User: The target is a DUF4377 domain-containing protein from Dokdonia, possibly just one domain of it, and the binder is a 115-residue nanobody.

Target sequence: MKYKLFFFLISILAISCTADDDTEVQIRLANISEFDYTNITIRNGISYEDLEAGEVSEYQTFESSYSYMFVQLVANQDTLFIQPIDFVGESLIRGGNYTYEIEANFENNDLGSLRAILVRD

Starting nanobody: QVQLQESGGGLVQPGGSLRLSCAASGSISDMESIGWYRQPPGKQREWVATIFGNGVTKYADSVKGRFAISRDNAKNTVYLQMNDLKPEDTAVYYCNAFFDNKNSWGQGTQVTVSS

Here is the predicted structure of the unmutated complex.
């Protein structure tokens, strides 16, 4: 029946020794709009390759991140951006692989806008 | 984090012009964006204009064609030229700089457009 051979525990939680690695992230971008994106940069001017509608980029590595990031890109011949304003109470996200899903929207044919959400893979 | 100080606000009649300046305590050449926001009396702060690190400028529809943003990296200063001012342009104007996921804000300068 029950065997105790298994036990374990072995404190896998000694992971605390990798403090700086707790925040390292791999982030890729996903174009979830119907428009192609060009001239894509995020935080600190980091560039990604152009993304056709529906395309997902390669990952890039960052030492840390918040869940909402600056974005600048061209879609439908217009420069669009997200600038996080007044981050109160935000904390760094946990390390891992993430996809930043970015949607350009031109409803009402006036100002284009971007929405984005960071999803853990 | 850079410190920002706005100047150039004041009282002006409709149709007049003002130039706002935003002096930064450090280099602005690396900023992802530098821009202007305003808070009209009794309203929430709203975006006015931005100049990005690559030199692209963008404007809110309400000021397009009347306002022009520019920068002088050697002086670490950003300008907002405001022409054809209207009473609805009355607000406290704030300079904003964004770099490394952080916003820096000035204390604001009052612009009042009134006859």
């Amino acid at each position: 029946m029950k065997y105790k051979l298994f036990f374990f525990l072995i404190s896998i939680l000694a992971i605390s020794c990798t403090a700086d690695d707790d925040t390292e992230v791999q982030i890729r971008l996903a174009n979830i709009s119907e428009f192609d994106y060009t001239n894509i940069t995020i935080r600190n001017g980091i560039s990604y390759e152009d993304l056709e509608a529906g395309e997902v980029s390669e990952y890039q590595t960052f030492e840390s991140s918040y869940s909402y990031m600056f974005v600048q890109l061209v879609a439908n011949q217009d420069t669009l951006f997200i600038q996080p304003i007044d981050f109160v109470g935000e904390s760094l996200i946990r390390g891992g692989n993430y996809t930043y899903e970015i949607e350009a929207n031109f409803e009402n044919n006036d100002l284009g806008s971007l929405r984005a959400i960071l999803v853990r893979d | 984090q850079v410190q920002l100080q706005e100047s150039g606000g004041g009282l002006v009649q409709p149709g007049g012009s003002l130039r706002l300046s935003c002096a930064a305590s450090g280099s602005i050449s690396d900023m992802e964006s530098i821009g202007w926001y305003r808070q009209p009396p009794g309203k929430q702060r709203e975006w006015v204009a931005t100049i990005f690190g690559n030199g692209v400028t963008k404007y809110a529809d309400s000021v397009k064609g009347r306002f022009a943003i520019s920068r002088d990296n050697a002086k670490n200063t950003v300008y907002l030229q405001m022409n054809d001012l209207k009473p609805e342009d009355t607000a406290v104007y704030y300079c904003n700089a964004f770099f490394d996921n952080k916003n820096s804000w000035g204390q604001g300068t009052q612009v009042t457009v009134s006859s």

Where is the site?

Reply: It spans target strand residues, including R43, Q72 and D78 to F81, and loop residues, including N44, Y66, F70 and Q83 to D86. Numbering is sequential along each chain, with no antibody scheme. All structures and binding changes here are computed, not measured in a lab.

User: The binder's F99, in CDR3, grazes target N44. How would F99→P change engagement with the target?

Reply: It is predicted to weaken engagement greatly, leaving no reliable binding arrangement. Proline restricts the backbone and removes its NH, so it may distort CDR3.

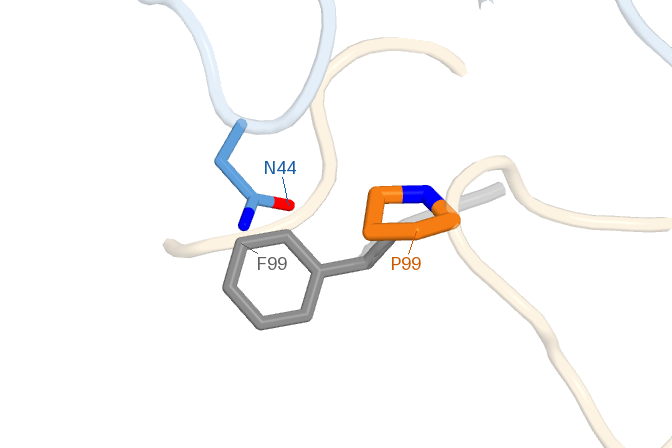
F99→P overlaid on the earlier design's pose near target N44, with the old side chain gray, the new one orange and target residues blue. Throughout, dashed lines are the polar contacts of just the one model drawn; some don't hold up in repeat predictions, and the text doesn't count them.

User: In CDR2, the binder's F52 rests against target F70, Q72 and F81. Any binding penalty from F52→Y?

Reply: Yes, a large predicted penalty. The model cannot place this candidate with confidence. Tyrosine adds only a hydroxyl, which may lack room or a polar partner in this largely aromatic patch.

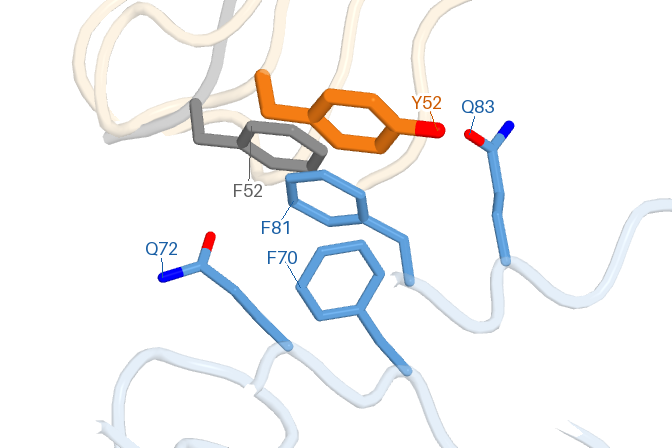
F52→Y with target F70, Q72, F81 and Q83.

User: The binder's N54, also in CDR2, just brushes target Q72. If the best design so far acquires N54→R, which way does binding move?

Reply: Sharply downward, in the prediction, and the docking becomes uncertain. A long, positive side chain may be hard to accommodate here.

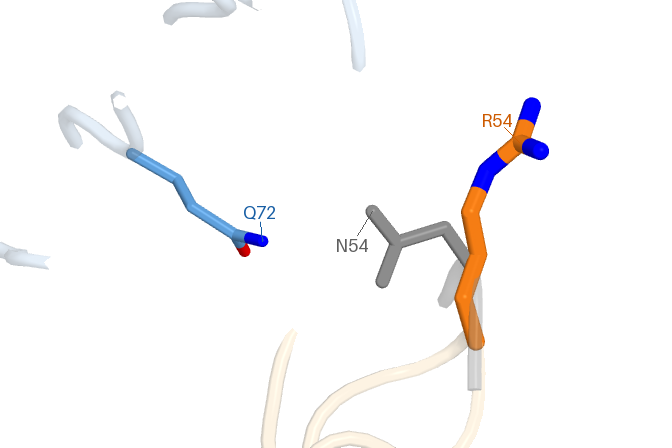
N54→R with target Q72.

User: The binder's N101, in CDR3, lies against target Y66. Is N101→F likely to hurt the interaction?

Reply: No, it is predicted to help, and this becomes the best design so far. The phenylalanine keeps the contact with target Y66 and adds R43, M69 and F87. Its ring probably covers nonpolar surface that the small, polar asparagine leaves unused.

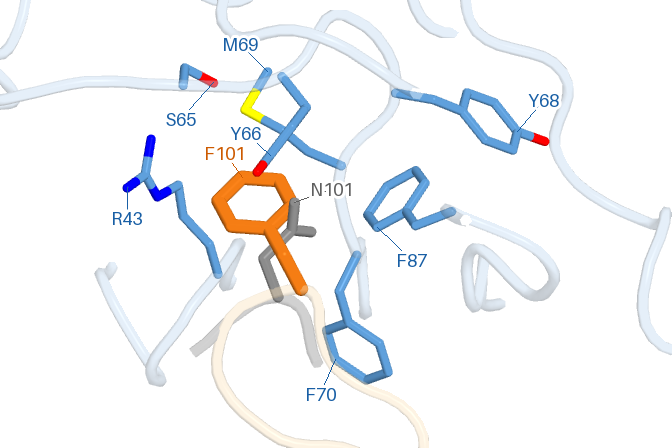
N101→F with target R43, S65, Y66, Y68, M69, F70 and F87.

User: The binder's F98, in CDR3, sits against target F70, Q83 and P84. How would F98→L affect engagement?

Reply: Modelled engagement weakens greatly, with no dependable fit to the target. Leucine is hydrophobic too, so the ring's size and flat shape seem to matter.

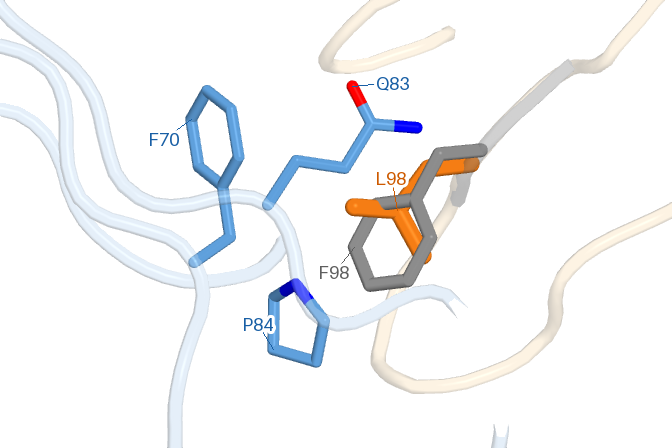
F98→L with target F70, Q83 and P84.

User: The binder's N103, in CDR3, hydrogen-bonds to target Q83 and the P84 backbone, and touches I85. Does N103→E carry a penalty?

Reply: Yes, a heavy one is predicted, and no convincing complex emerges. Glutamate is longer and cannot donate a hydrogen bond to a backbone carbonyl, so it probably breaks this arrangement.

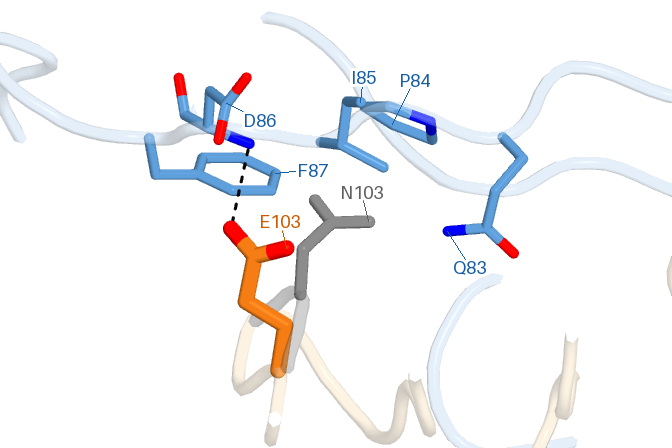
N103→E with target Q83, P84, I85, D86 and F87.

User: With F101 in place, the binder's N54 hydrogen-bonds to target Q72. Where would binding go with N54→R in this setting?

Reply: Far downward again, by prediction, with the binder's placement unresolved. Arginine is plausibly too long to take over asparagine's close contact.

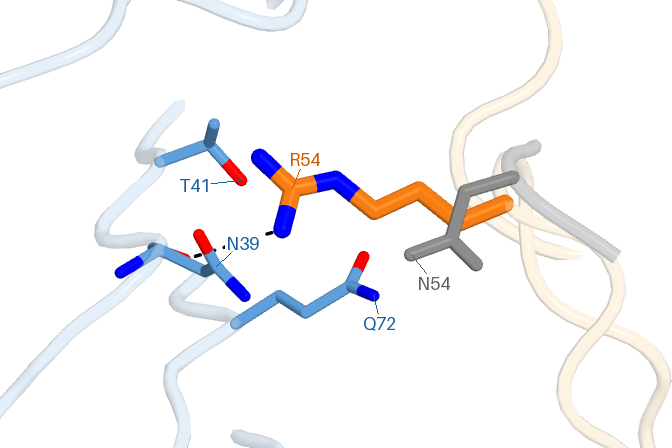
N54→R with target N39, T41 and Q72.

User: In CDR1, the binder's E32 lies along target R43, N44 and F70 and hydrogen-bonds to the N44 backbone. Would E32→Y harm the interaction?

Reply: Yes, it is expected to. The tyrosine hydrogen-bonds to target T41 and touches N44, G45 and F70, but gives up the R43 contact and the backbone bond. The binder's D100 also loses a hydrogen bond to target N44. The new contacts apparently do not make up for the disturbance there.

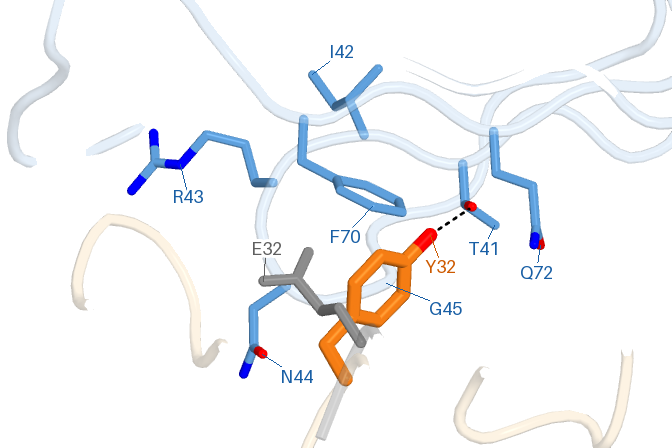
E32→Y with target T41, I42, R43, N44, G45, F70 and Q72.

User: How would N54→H, at the binder residue that hydrogen-bonds to target Q72, alter engagement?

Reply: It weakens predicted engagement. Histidine makes only glancing contact with target Q72, perhaps because its bulkier ring cannot line up for the hydrogen bond.

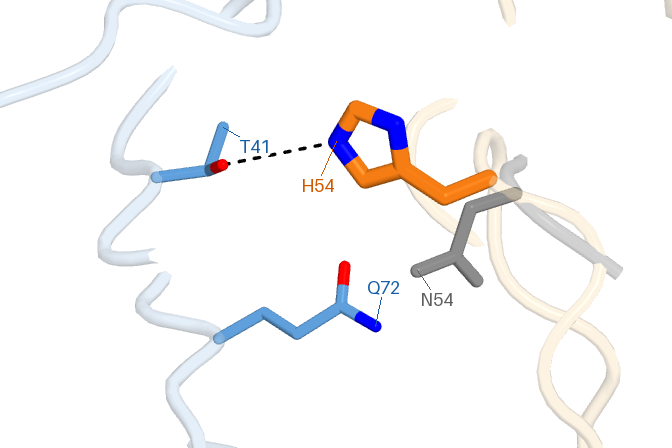
N54→H with target T41 and Q72.

User: The binder's S33, in CDR1, hydrogen-bonds to target Q83. Any penalty from S33→D?

Reply: Yes, a large computed penalty, with no trustworthy docking. Aspartate probably brings too much bulk and charge into a tight spot near target F70.

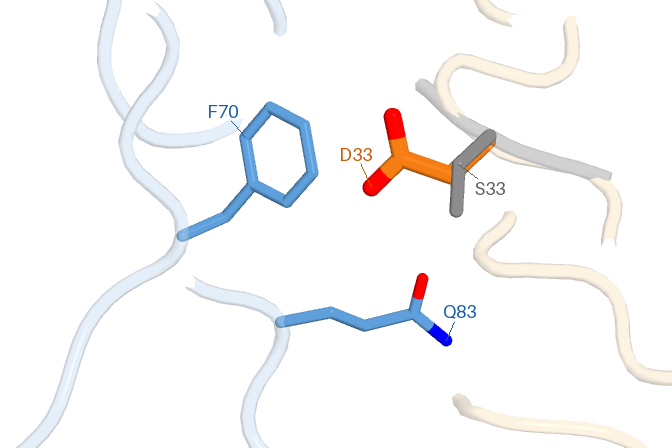
S33→D overlaid on the earlier design's pose, with target F70 and Q83.

User: Suppose the best design so far takes N103→Q, at the binder residue bonded to target Q83 and P84 and touching I85. Which way does binding move?

Reply: Steeply downward, the model suggests, and it settles on no clear complex. Glutamine keeps the amide but is one carbon longer. Since both glutamine and glutamate fare badly, reach seems to matter even without a charge.

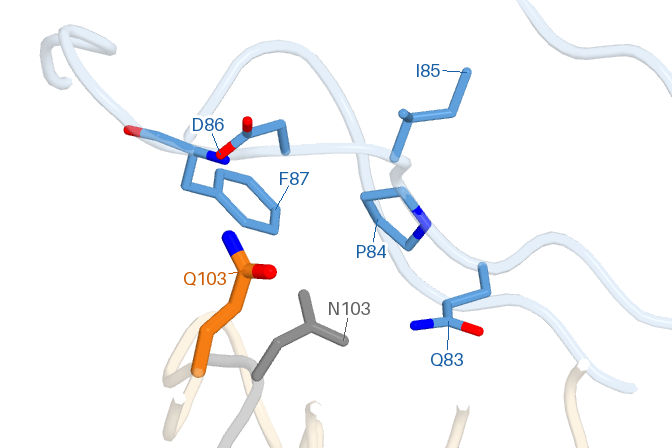
N103→Q with target Q83, P84, I85, D86 and F87.

User: Is N54→D likely to hurt, given the hydrogen bond from the binder's N54 to target Q72?

Reply: No, the prediction is that it helps, making this the best design so far. Aspartate keeps that bond, and the binder's F52 gains contact with target T79. Unlike arginine or histidine, aspartate matches asparagine's size, and its charge may make it a better hydrogen-bond acceptor.

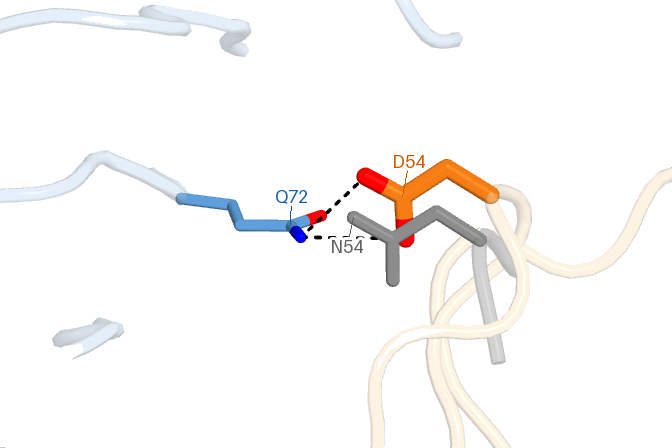
N54→D with target Q72.

User: The binder's E32 still touches target R43, N44 and F70 and bonds to the N44 backbone. What would E32→T do to engagement?

Reply: Predicted engagement falls greatly, and the binding arrangement is uncertain. Threonine is probably too short to reach that backbone. Together with tyrosine, it suggests that glutamate's flexible reach, and perhaps its charge near target R43, suit this position.

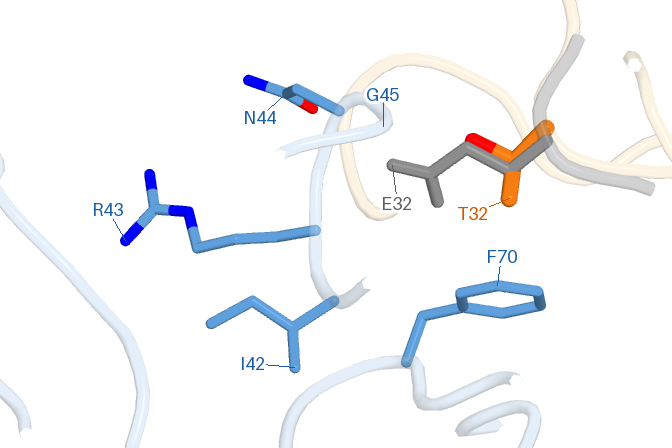
E32→T overlaid on the earlier design's pose, with target I42, R43, N44, G45 and F70.

User: The binder's S33 touches target F70 as well as hydrogen-bonding to Q83. Is there a cost to S33→A?

Reply: None; it is a predicted bonus, and the best design so far now includes it. Alanine keeps the contact with target F70 and drops the hydrogen bond. In the binder's framework, Y37 gains contact with target I85, and R45 forms a salt bridge with target D86. Meanwhile, binder W47 loses target L111 and binder F101 loses target F87. A small nonpolar group may let the nanobody settle differently, which would fit aspartate's poor showing here.

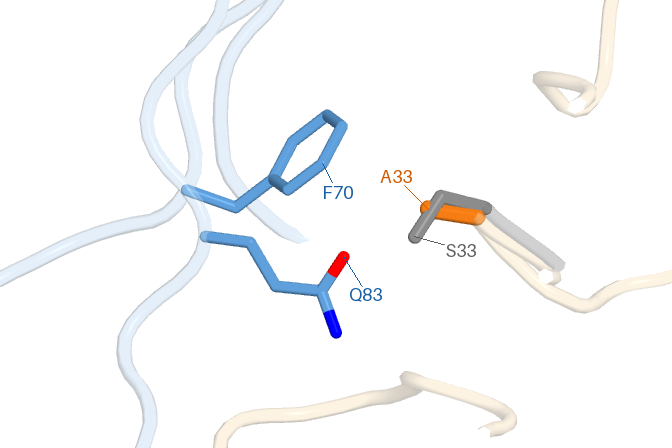
S33→A with target F70 and Q83.

User: The binder's N96, at the base of CDR3, hydrogen-bonds to target Q83. With N96→W, which direction would binding take?

Reply: Far downward, as computed, with no credible placement on the target. Tryptophan likely crowds target Q83 and removes its partner.

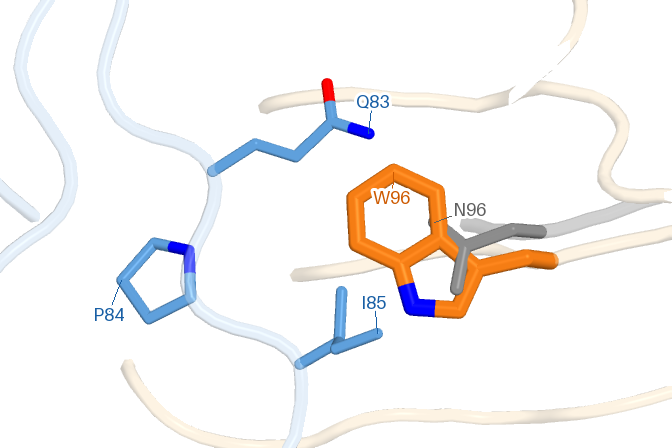
N96→W with target Q83, P84 and I85.

User: Would F52→L hurt the interaction, where the binder's ring meets target F70, Q72 and F81?

Reply: No, the predicted interaction stays about the same, and the change is not carried forward. Leucine touches those same residues. Binder T50 gains target F81 and binder F101 regains target F87, while binder A33 loses target F70. Set beside tyrosine, this suggests the position needs a nonpolar side chain that fits, aromatic or not.

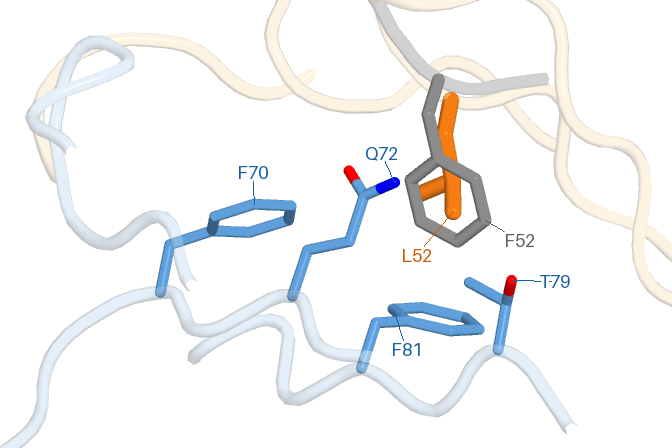
F52→L with target F70, Q72, T79 and F81.

User: How would N103→S change engagement, shortening the binder residue that bonds to target Q83 and P84 and touches I85?

Reply: It greatly weakens modelled engagement. Serine only skims those target residues, without the hydrogen bonds. With longer and shorter replacements both faring badly, asparagine appears to put its amide at just the distance needed.

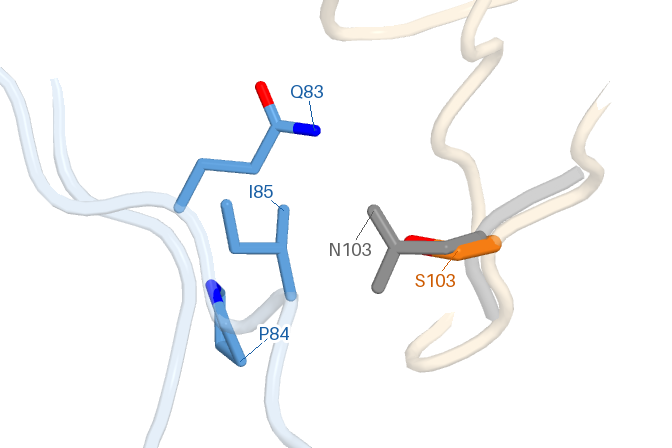
N103→S with target Q83, P84 and I85.

User: The binder's Y59, at the end of CDR2, has only slight contact with target L111. Any penalty from Y59→L?

Reply: None is predicted, and no bonus either, so Y59 stays. Leucine makes no consistent contact with the target, and the position probably contributes little to the interface.

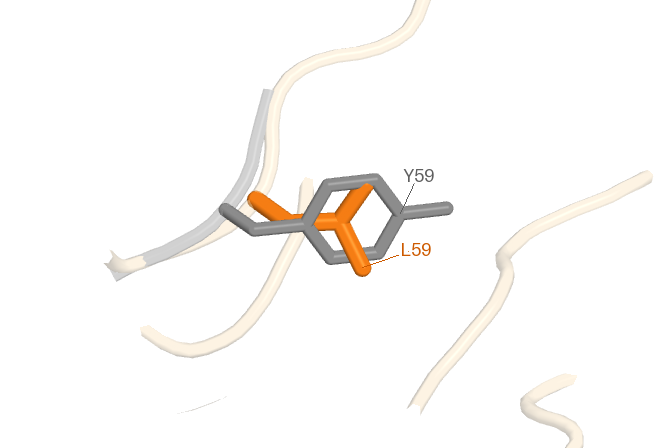
Y59→L, with no target residue close enough to be drawn.

User: Which design is best overall?

Reply: It is the one carrying S33→A/N54→D/N101→F, which is predicted to bind far better than the starting nanobody and has a confidently modelled interface.

Final sequence: QVQLQESGGGLVQPGGSLRLSCAASGSISDMEAIGWYRQPPGKQREWVATIFGDGVTKYADSVKGRFAISRDNAKNTVYLQMNDLKPEDTAVYYCNAFFDFKNSWGQGTQVTVSS

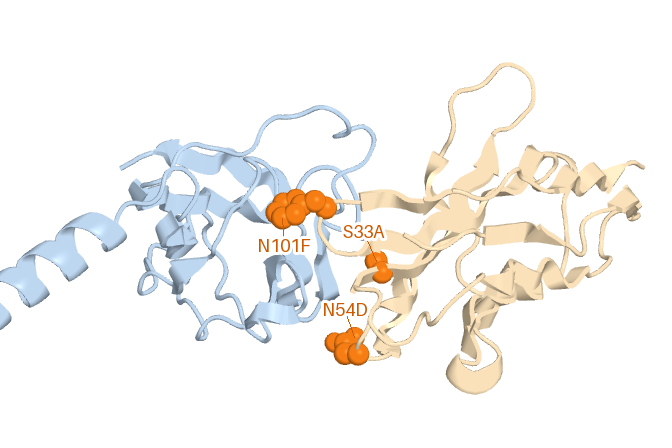
The whole final complex, with the target pale blue, the binder pale orange and the side chains that differ from the start as orange spheres.

User: What does this target want from a binder?

Reply: The predictions favor nonpolar cover for its aromatic residues, with closely fitted polar groups alongside. In CDR3, that means phenylalanine at 98 against target F70, Q83 and P84, and at 101 against target R43, Y66 and M69. Asparagines at binder positions 96 and 103 hydrogen-bond to target Q83, with 103 also reaching the P84 backbone. Binder D100 holds target N44.

In CDR1, the predictions favor glutamate at 32, reaching the target's N44 backbone, and a small alanine at 33 against target F70. In CDR2, they favor phenylalanine or leucine at 52, against target F70 and F81, and a short hydrogen-bond acceptor at 54 for target Q72, with aspartate the best of those tried. Binder K58 and R45 form modelled salt bridges with target D78 and D86, and binder W47 and W105 cover target F81 and I85, though no candidate changes these residues.

In the binder, the predictions argue against proline at 99, tyrosine at 52, leucine at 98, aspartate at 33, tyrosine or threonine at 32, bulky residues at 54 or 96, and a longer or shorter side chain at 103.